Antibody Fv design against a DUF2188 domain-containing protein from Gammaproteobacteria

Target sequence: MMIKVQHQDHQWQVVQPDAAPVPFESGASAFDFANDLARAHHAETGDSSGVRVEVGEAFVDAVHYD

Starting heavy and light chains, each numbered sequentially: VH: EVQLVESGGGLVQPGGSLRLSCAASGFDVRYAVMHWVRQAPGKGLEWVGWIFTAIEGTNYADSVKGRFTISADTSKNTAYLQMNSLRAEDTAVYYCARMATFDDDDDSGHDALDYWGQGTLVTVSS VL: DIQMTQSPSSLSASVGDRVTITCRASQDISSYLAWYQQKPGKAPKLLIYSASSLQSGVPSRFSGSGSGTDFTLTISSLQPEDFATYYCQQGKSKSLTFGQGTKVEIK

Computed backbone of the complex, before any changes:
Amino acid sequence: MMIKVQHQDHQWQVVQPDAAPVPFESGASAFDFANDLARAHHAETGDSSGVRVEVGEAFVDAVHYD
Amino acid sequence: EVQLVESGGGLVQPGGSLRLSCAASGFDVRYAVMHWVRQAPGKGLEWVGWIFTAIEGTNYADSVKGRFTISADTSKNTAYLQMNSLRAEDTAVYYCARMATFDDDDDSGHDALDYWGQGTLVTVSS
Amino acid sequence: DIQMTQSPSSLSASVGDRVTITCRASQDISSYLAWYQQKPGKAPKLLIYSASSLQSGVPSRFSGSGSGTDFTLTISSLQPEDFATYYCQQGKSKSLTFGQGTKVEIK
């Protein structure tokens, strides 16, 4: 499961599959929320999960749980 | 045009401290992953750590963890490497570098380093 | 950590030669492999990213191949400016590692 942290219009949001985006005022809080989701998903299911931070047209895969 | 300029290298005694600077231009340090890489004289490249200021993320090599701290001042568009408890084996040229971003790549952000500074020499000697 | 082992450690070659350098990862790194060129007294320069993608401004005589654990950098016809040290680097993990380098010298 890839969770996305996006920065748009001076606002951060966390996007996960099949869920509405969750807005945040800071990149740090958005990332912490996304990281907790990815860690919990991996711990609960055993499936791979991660966090992708999207900046403009590019991205960084900041966290991976295998 | 992207440029990275390291400064702050010099001679320091074992156990001492030194702070290196990496002044960036042509991009915003906040939204980049900035790396430090060192090279001991006549040796290969050794990764030191990275900072991603936008998410308050850092990571360090085991060889420097607990002794080195990476930070950034986004108002100056500058990354820093604070080195404490220096040892002779820390003697190296220290480079800062920017992680490349690839618009059409679906895979993880590659930690390929597309722009490097000129390096600054740190000598740890009695 | 993922260890990167380059082969050979050094080689001597003539202008016009085909040069092949290999890099082996201690575990599967998919295609998250970069190649760098470094000349004495200079910073490294990115040549290849994602195992086989040529960085902008790099001559087409440089090519990369491989995935998983075994990777190759090839210089199809060595030029005088290609005498340098070459490094591979894995980008799969959050902690980068470099190969130990391959020095290409004039014969």

All structures and outcomes here came from computational prediction, and none was measured in an experiment.

1. With heavy M99E and light K94R, the modelled interface improved, and both changes were carried forward. In CDR-H3, E99 only grazed target V60, which M99 had packed against. In CDR-L3, R94 settled against target A62, which lysine had hardly reached. Heavy Y31 also gained a hydrogen bond to target H7, and heavy F102 gained packing and a backbone-to-backbone hydrogen bond with target F59. Neither change could be credited alone.

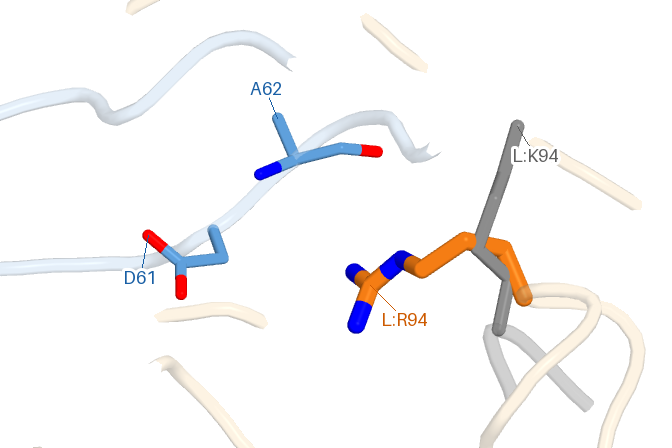
Light K94R near target D61 and A62, with the old side chain gray, the new one orange and target residues blue. Each close-up shows one of several predicted models, with close polar atoms joined by dashes; the text counts only contacts that most of the models share.

2. Heavy I55V and F102Y left predicted affinity about the same, and neither was kept. In CDR-H2, the smaller valine preserved isoleucine's contacts with target G27 and F31, on a helix, and V53, on a strand. In CDR-H3, Y102 lost its hydrogen bond and close packing with target F59, with no evident cost to the mutant overall.

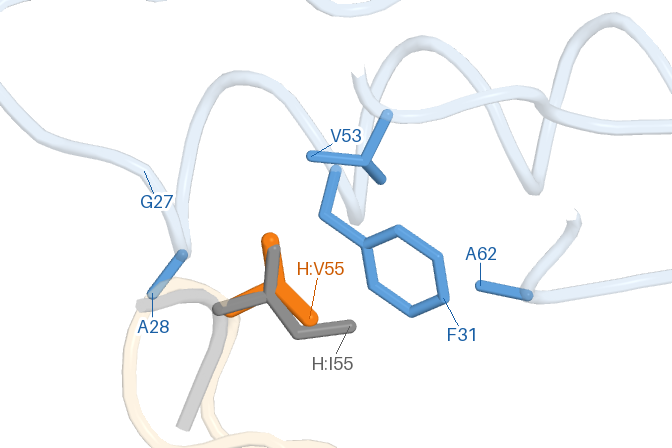
Heavy I55V near target G27, A28, F31, V53 and A62.

3. Light K92H increased predicted affinity and joined the best design so far. This CDR-L3 lysine had formed a salt bridge with target D66. Histidine instead packed against D66, hydrogen-bonded to it and made a backbone hydrogen bond to target H64. Heavy D105 also gained a backbone hydrogen bond to target R52. A compact polar ring seemed to suit this site better than a flexible positive charge.

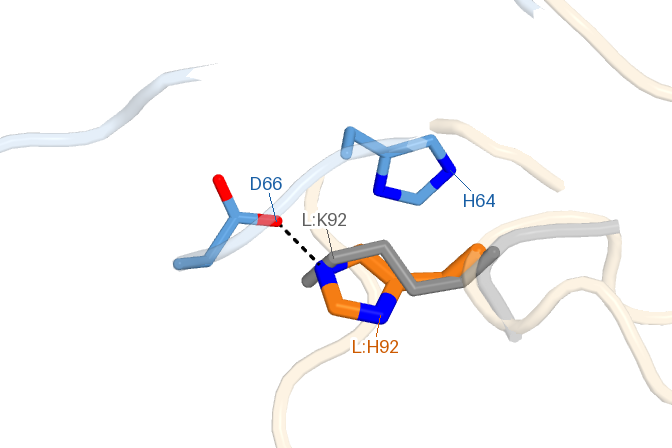
Light K92H near target H64 and D66.

4. The modelled interface deteriorated with heavy F102Y and G109L, which were discarded. F102 had lain against target R52, F59, V60 and D61, whereas tyrosine held only F59. Further along CDR-H3, G109 had skimmed target R52 and D61, but leucine found no stable partner. Heavy I55, heavy D105 and light H92 also lost contacts, suggesting a disturbance beyond the changed sites.

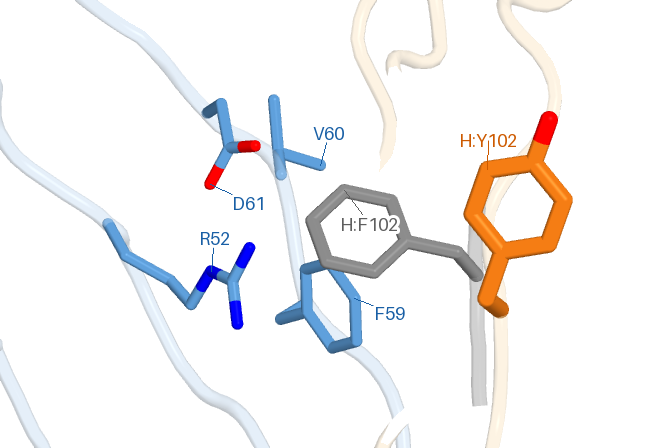
Heavy F102Y near target R52, F59, V60 and D61.

5. Predicted affinity decreased with heavy F52Y and light S93N, and both were dropped. Heavy Y52, in CDR-H2, still rested on target V53 and V60, and light N93 remained as marginal to target H64 as serine had been. Heavy D105 lost its backbone hydrogen bond to target R52. A hydroxyl may have been unwelcome beside the valines, but the local contacts did not explain the decline.

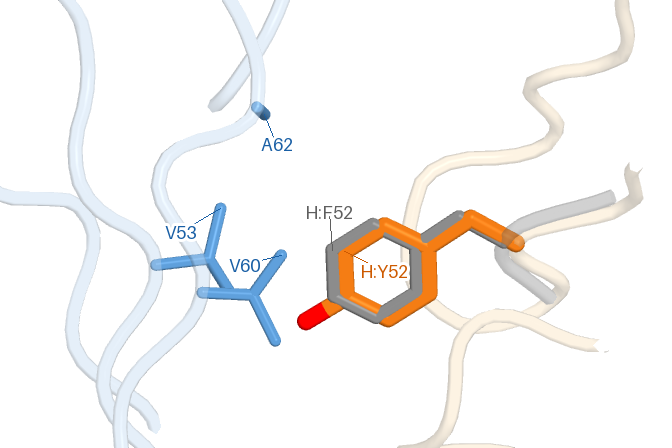
Heavy F52Y near target V53, V60 and A62.

6. Heavy F102Y with G109Y decreased predicted affinity, so the best design so far stood. Y102 kept its hold on target F59 and hydrogen-bonded to target D61, while Y109 reached target M2, D61 and H64. However, packing was lost between heavy A54 and target W12 and between heavy I55 and target G27, as was the backbone bond from heavy D105 to target R52. The added bulk may have bought local contacts at the expense of the wider fit.

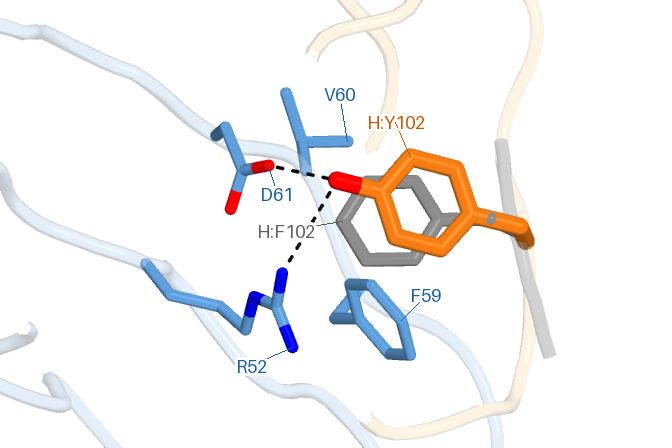
Heavy F102Y near target R52, F59, V60 and D61.

7. After heavy A54G and D103N, the modelled interface deteriorated sharply, and the mutant was set aside. A54, in CDR-H2, had rested against target W12, while D103, in CDR-H3, had only brushed target E57 and F59. The mutant could not be placed reliably on the target. Glycine removes a methyl group and loosens the backbone, which may have mattered, but the effects of the changes could not be separated.

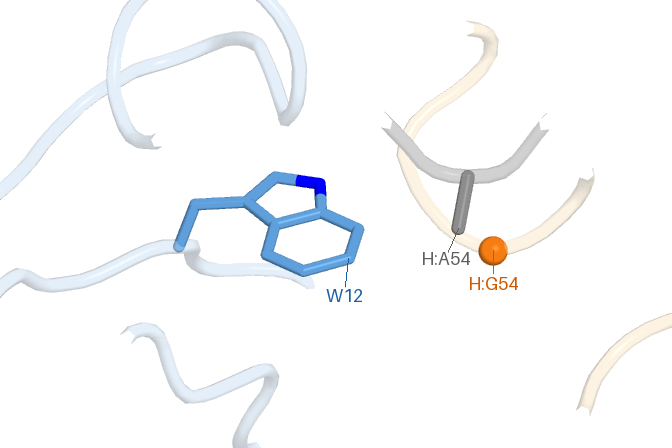
Heavy A54G near target W12.

8. Heavy E99D caused a large decrease in predicted affinity and was rejected. Glutamate had made only slight contact with target V60, yet shortening it by a methylene left no dependable binding arrangement. Since the charge was unchanged, side-chain reach or geometry probably mattered, perhaps in supporting CDR-H3.

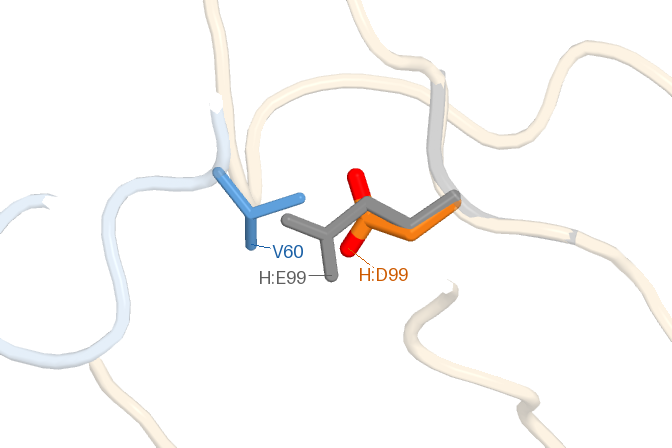
Heavy E99D near target V60, with the mutant laid onto the earlier design's pose.

9. The modelled interface deteriorated with heavy G109K, which was not retained. Glycine had sat at the edge of target R52 and D61. Lysine might have paired with D61, but it made no lasting target contact, and heavy F102 lost its packing there. Alongside the leucine and tyrosine mutants, this suggested that the loop needed glycine's small size or backbone freedom.

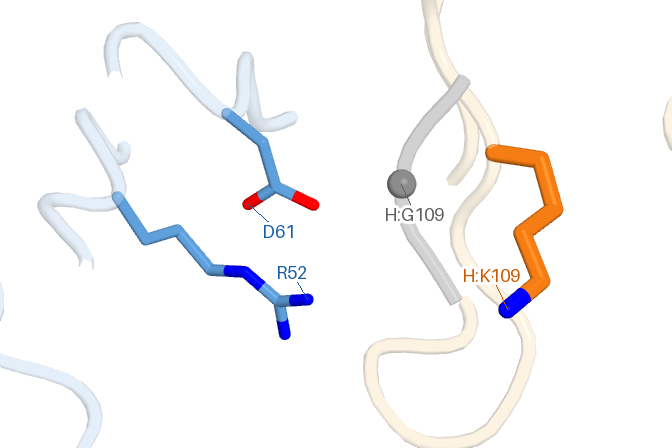
Heavy G109K near target R52 and D61.

10. Heavy D106F and D107G decreased predicted affinity and were left behind. In CDR-H3, D106 had lightly touched target R52, and D107 had made a backbone hydrogen bond to it. F106 found no consistent contact, G107 lost that bond, and heavy F102 no longer packed against target F59 or D61. Removing acidic residues near an arginine may have weakened the attraction or reshaped the loop.

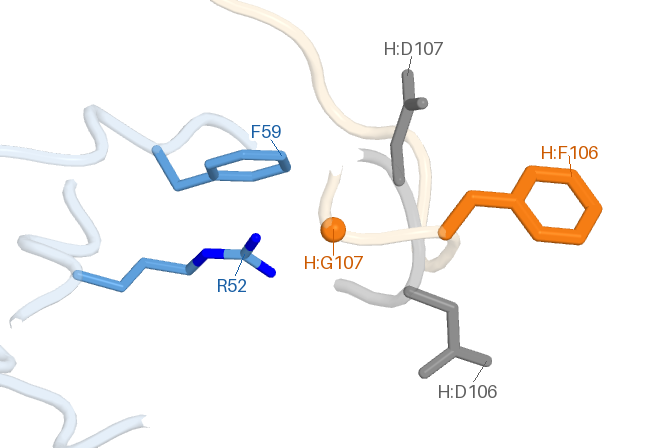
Heavy D106F and D107G near target R52 and F59.

11. With heavy E99P and D105F, the modelled interface deteriorated, and neither change was adopted. D105 had formed salt bridges with target K4 and R52, made a backbone hydrogen bond to R52 and packed against target F59. The mutant sat differently on the target, with neither P99 nor F105 in stable contact. Loss of the charge pairing and proline's backbone constraint were both plausible causes.

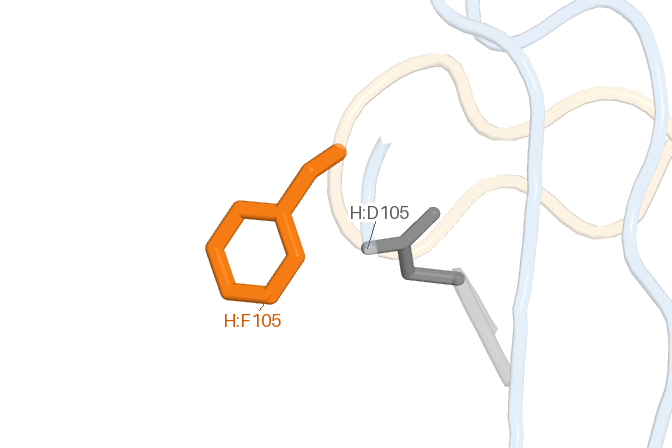
Heavy D105F, with the old binder laid onto the new pose and no target residue close enough to draw.

12. Predicted affinity fell steeply with heavy E99V, and glutamate stayed. A hydrophobic residue might have seemed a natural neighbour for target V60, but the predicted placement became unreliable. Valine, like aspartate, is shorter than the glutamate and methionine that had supported an interface, again suggesting a need for length that the slight target contact did not reveal.

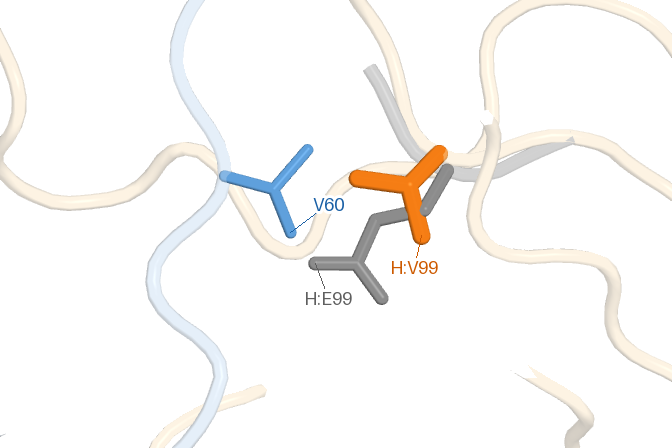
Heavy E99V near target V60, with the mutant laid onto the earlier design's pose.

13. Heavy F102M and light H92I made the modelled interface deteriorate severely, and both were discarded. Methionine replaced the ring lying against target R52, F59, V60 and D61, while isoleucine removed the polar side chain that had bonded to target D66. No trustworthy complex emerged, so the loss could not be traced to either site.

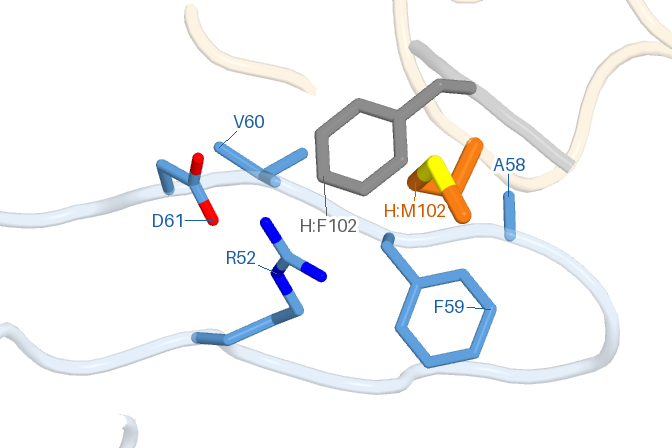
Heavy F102M near target R52, A58, F59, V60 and D61, with the mutant laid onto the earlier design's pose.

14. Heavy Y31L and D103S increased predicted affinity, making this mutant the best design so far. In CDR-H1, L31 gave up tyrosine's hydrogen bond to target H7 and only brushed target V55 and G56. Heavy F52 gained packing against V55, while heavy A54 lost it against target W12. S103 remained in light contact near target E57. Removing a negative charge there may have eased repulsion, although this change was not tested alone.

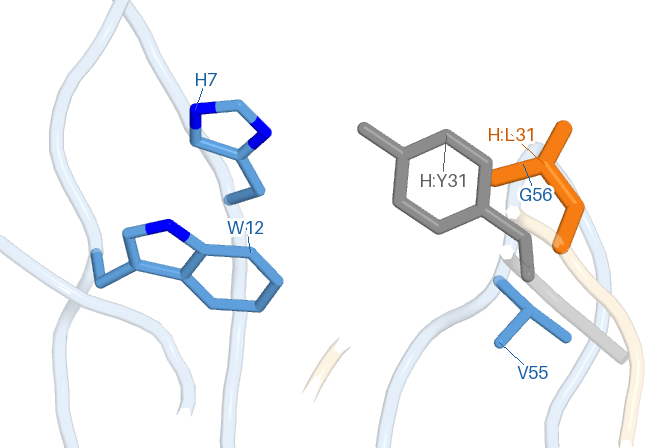
Heavy Y31L near target H7, W12, V55 and G56.

15. The modelled interface improved with heavy F102I and D111N, and both were kept. I102 gave up packing against target V60 and D61 but retained it against R52 and F59, along with the backbone bond to F59. D111 had only grazed target D61 and H64, whereas N111 hydrogen-bonded to the D61 backbone. Heavy T101 also gained packing against target A58. A neutral amide plausibly suited acidic D61 better, though the gain belonged to the pair.

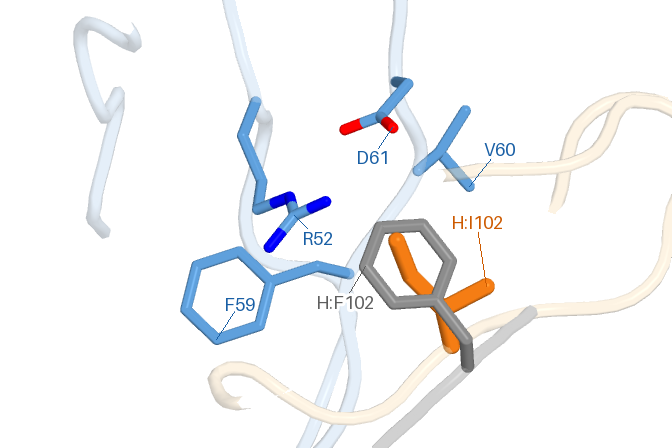
Heavy F102I near target R52, F59, V60 and D61.

Mutant 15 was the best overall, with a confidently modelled interface and far higher predicted affinity than the start. It carried heavy Y31L, M99E, F102I, D103S and D111N, and light K92H and K94R.

Final sequences: VH: EVQLVESGGGLVQPGGSLRLSCAASGFDVRLAVMHWVRQAPGKGLEWVGWIFTAIEGTNYADSVKGRFTISADTSKNTAYLQMNSLRAEDTAVYYCAREATISDDDDSGHNALDYWGQGTLVTVSS VL: DIQMTQSPSSLSASVGDRVTITCRASQDISSYLAWYQQKPGKAPKLLIYSASSLQSGVPSRFSGSGSGTDFTLTISSLQPEDFATYYCQQGHSRSLTFGQGTKVEIK

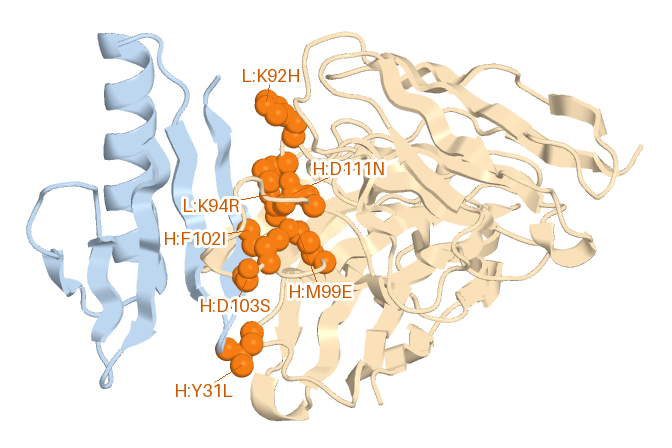
The whole final complex, with the target pale blue, the binder pale orange and side chains that differ from the start as orange spheres.

The predictions favored hydrophobic cover for the target's strands and neighbouring helix: heavy L31, V33, F52 and I55 together covered target G27, F31, V53, V55 and V60. Heavy 102 paired its backbone with target F59, and its side chain did not need to be aromatic, since isoleucine served.

The favored charge pattern kept CDR-H3 acidic near target K4 and R52. In the final model, heavy D104 supplied the salt bridge to K4, and both D104 and D106 made backbone hydrogen bonds to R52. Near target E57 and D61, the best design had neutral polar residues, heavy S103 and N111. On the light chain, Y32, H92 and R94 combined packing with hydrogen bonds at target H64, D66 and A62, respectively.

The clearest things to avoid, according to the predictions, were shortening heavy E99 and replacing heavy G109 with a large side chain, even though both residues had made little target contact. Stripping acidic residues from heavy 105–107, introducing glycine at heavy 54 and making light 92 nonpolar also accompanied losses, but only in combined mutants, so those warnings were less certain.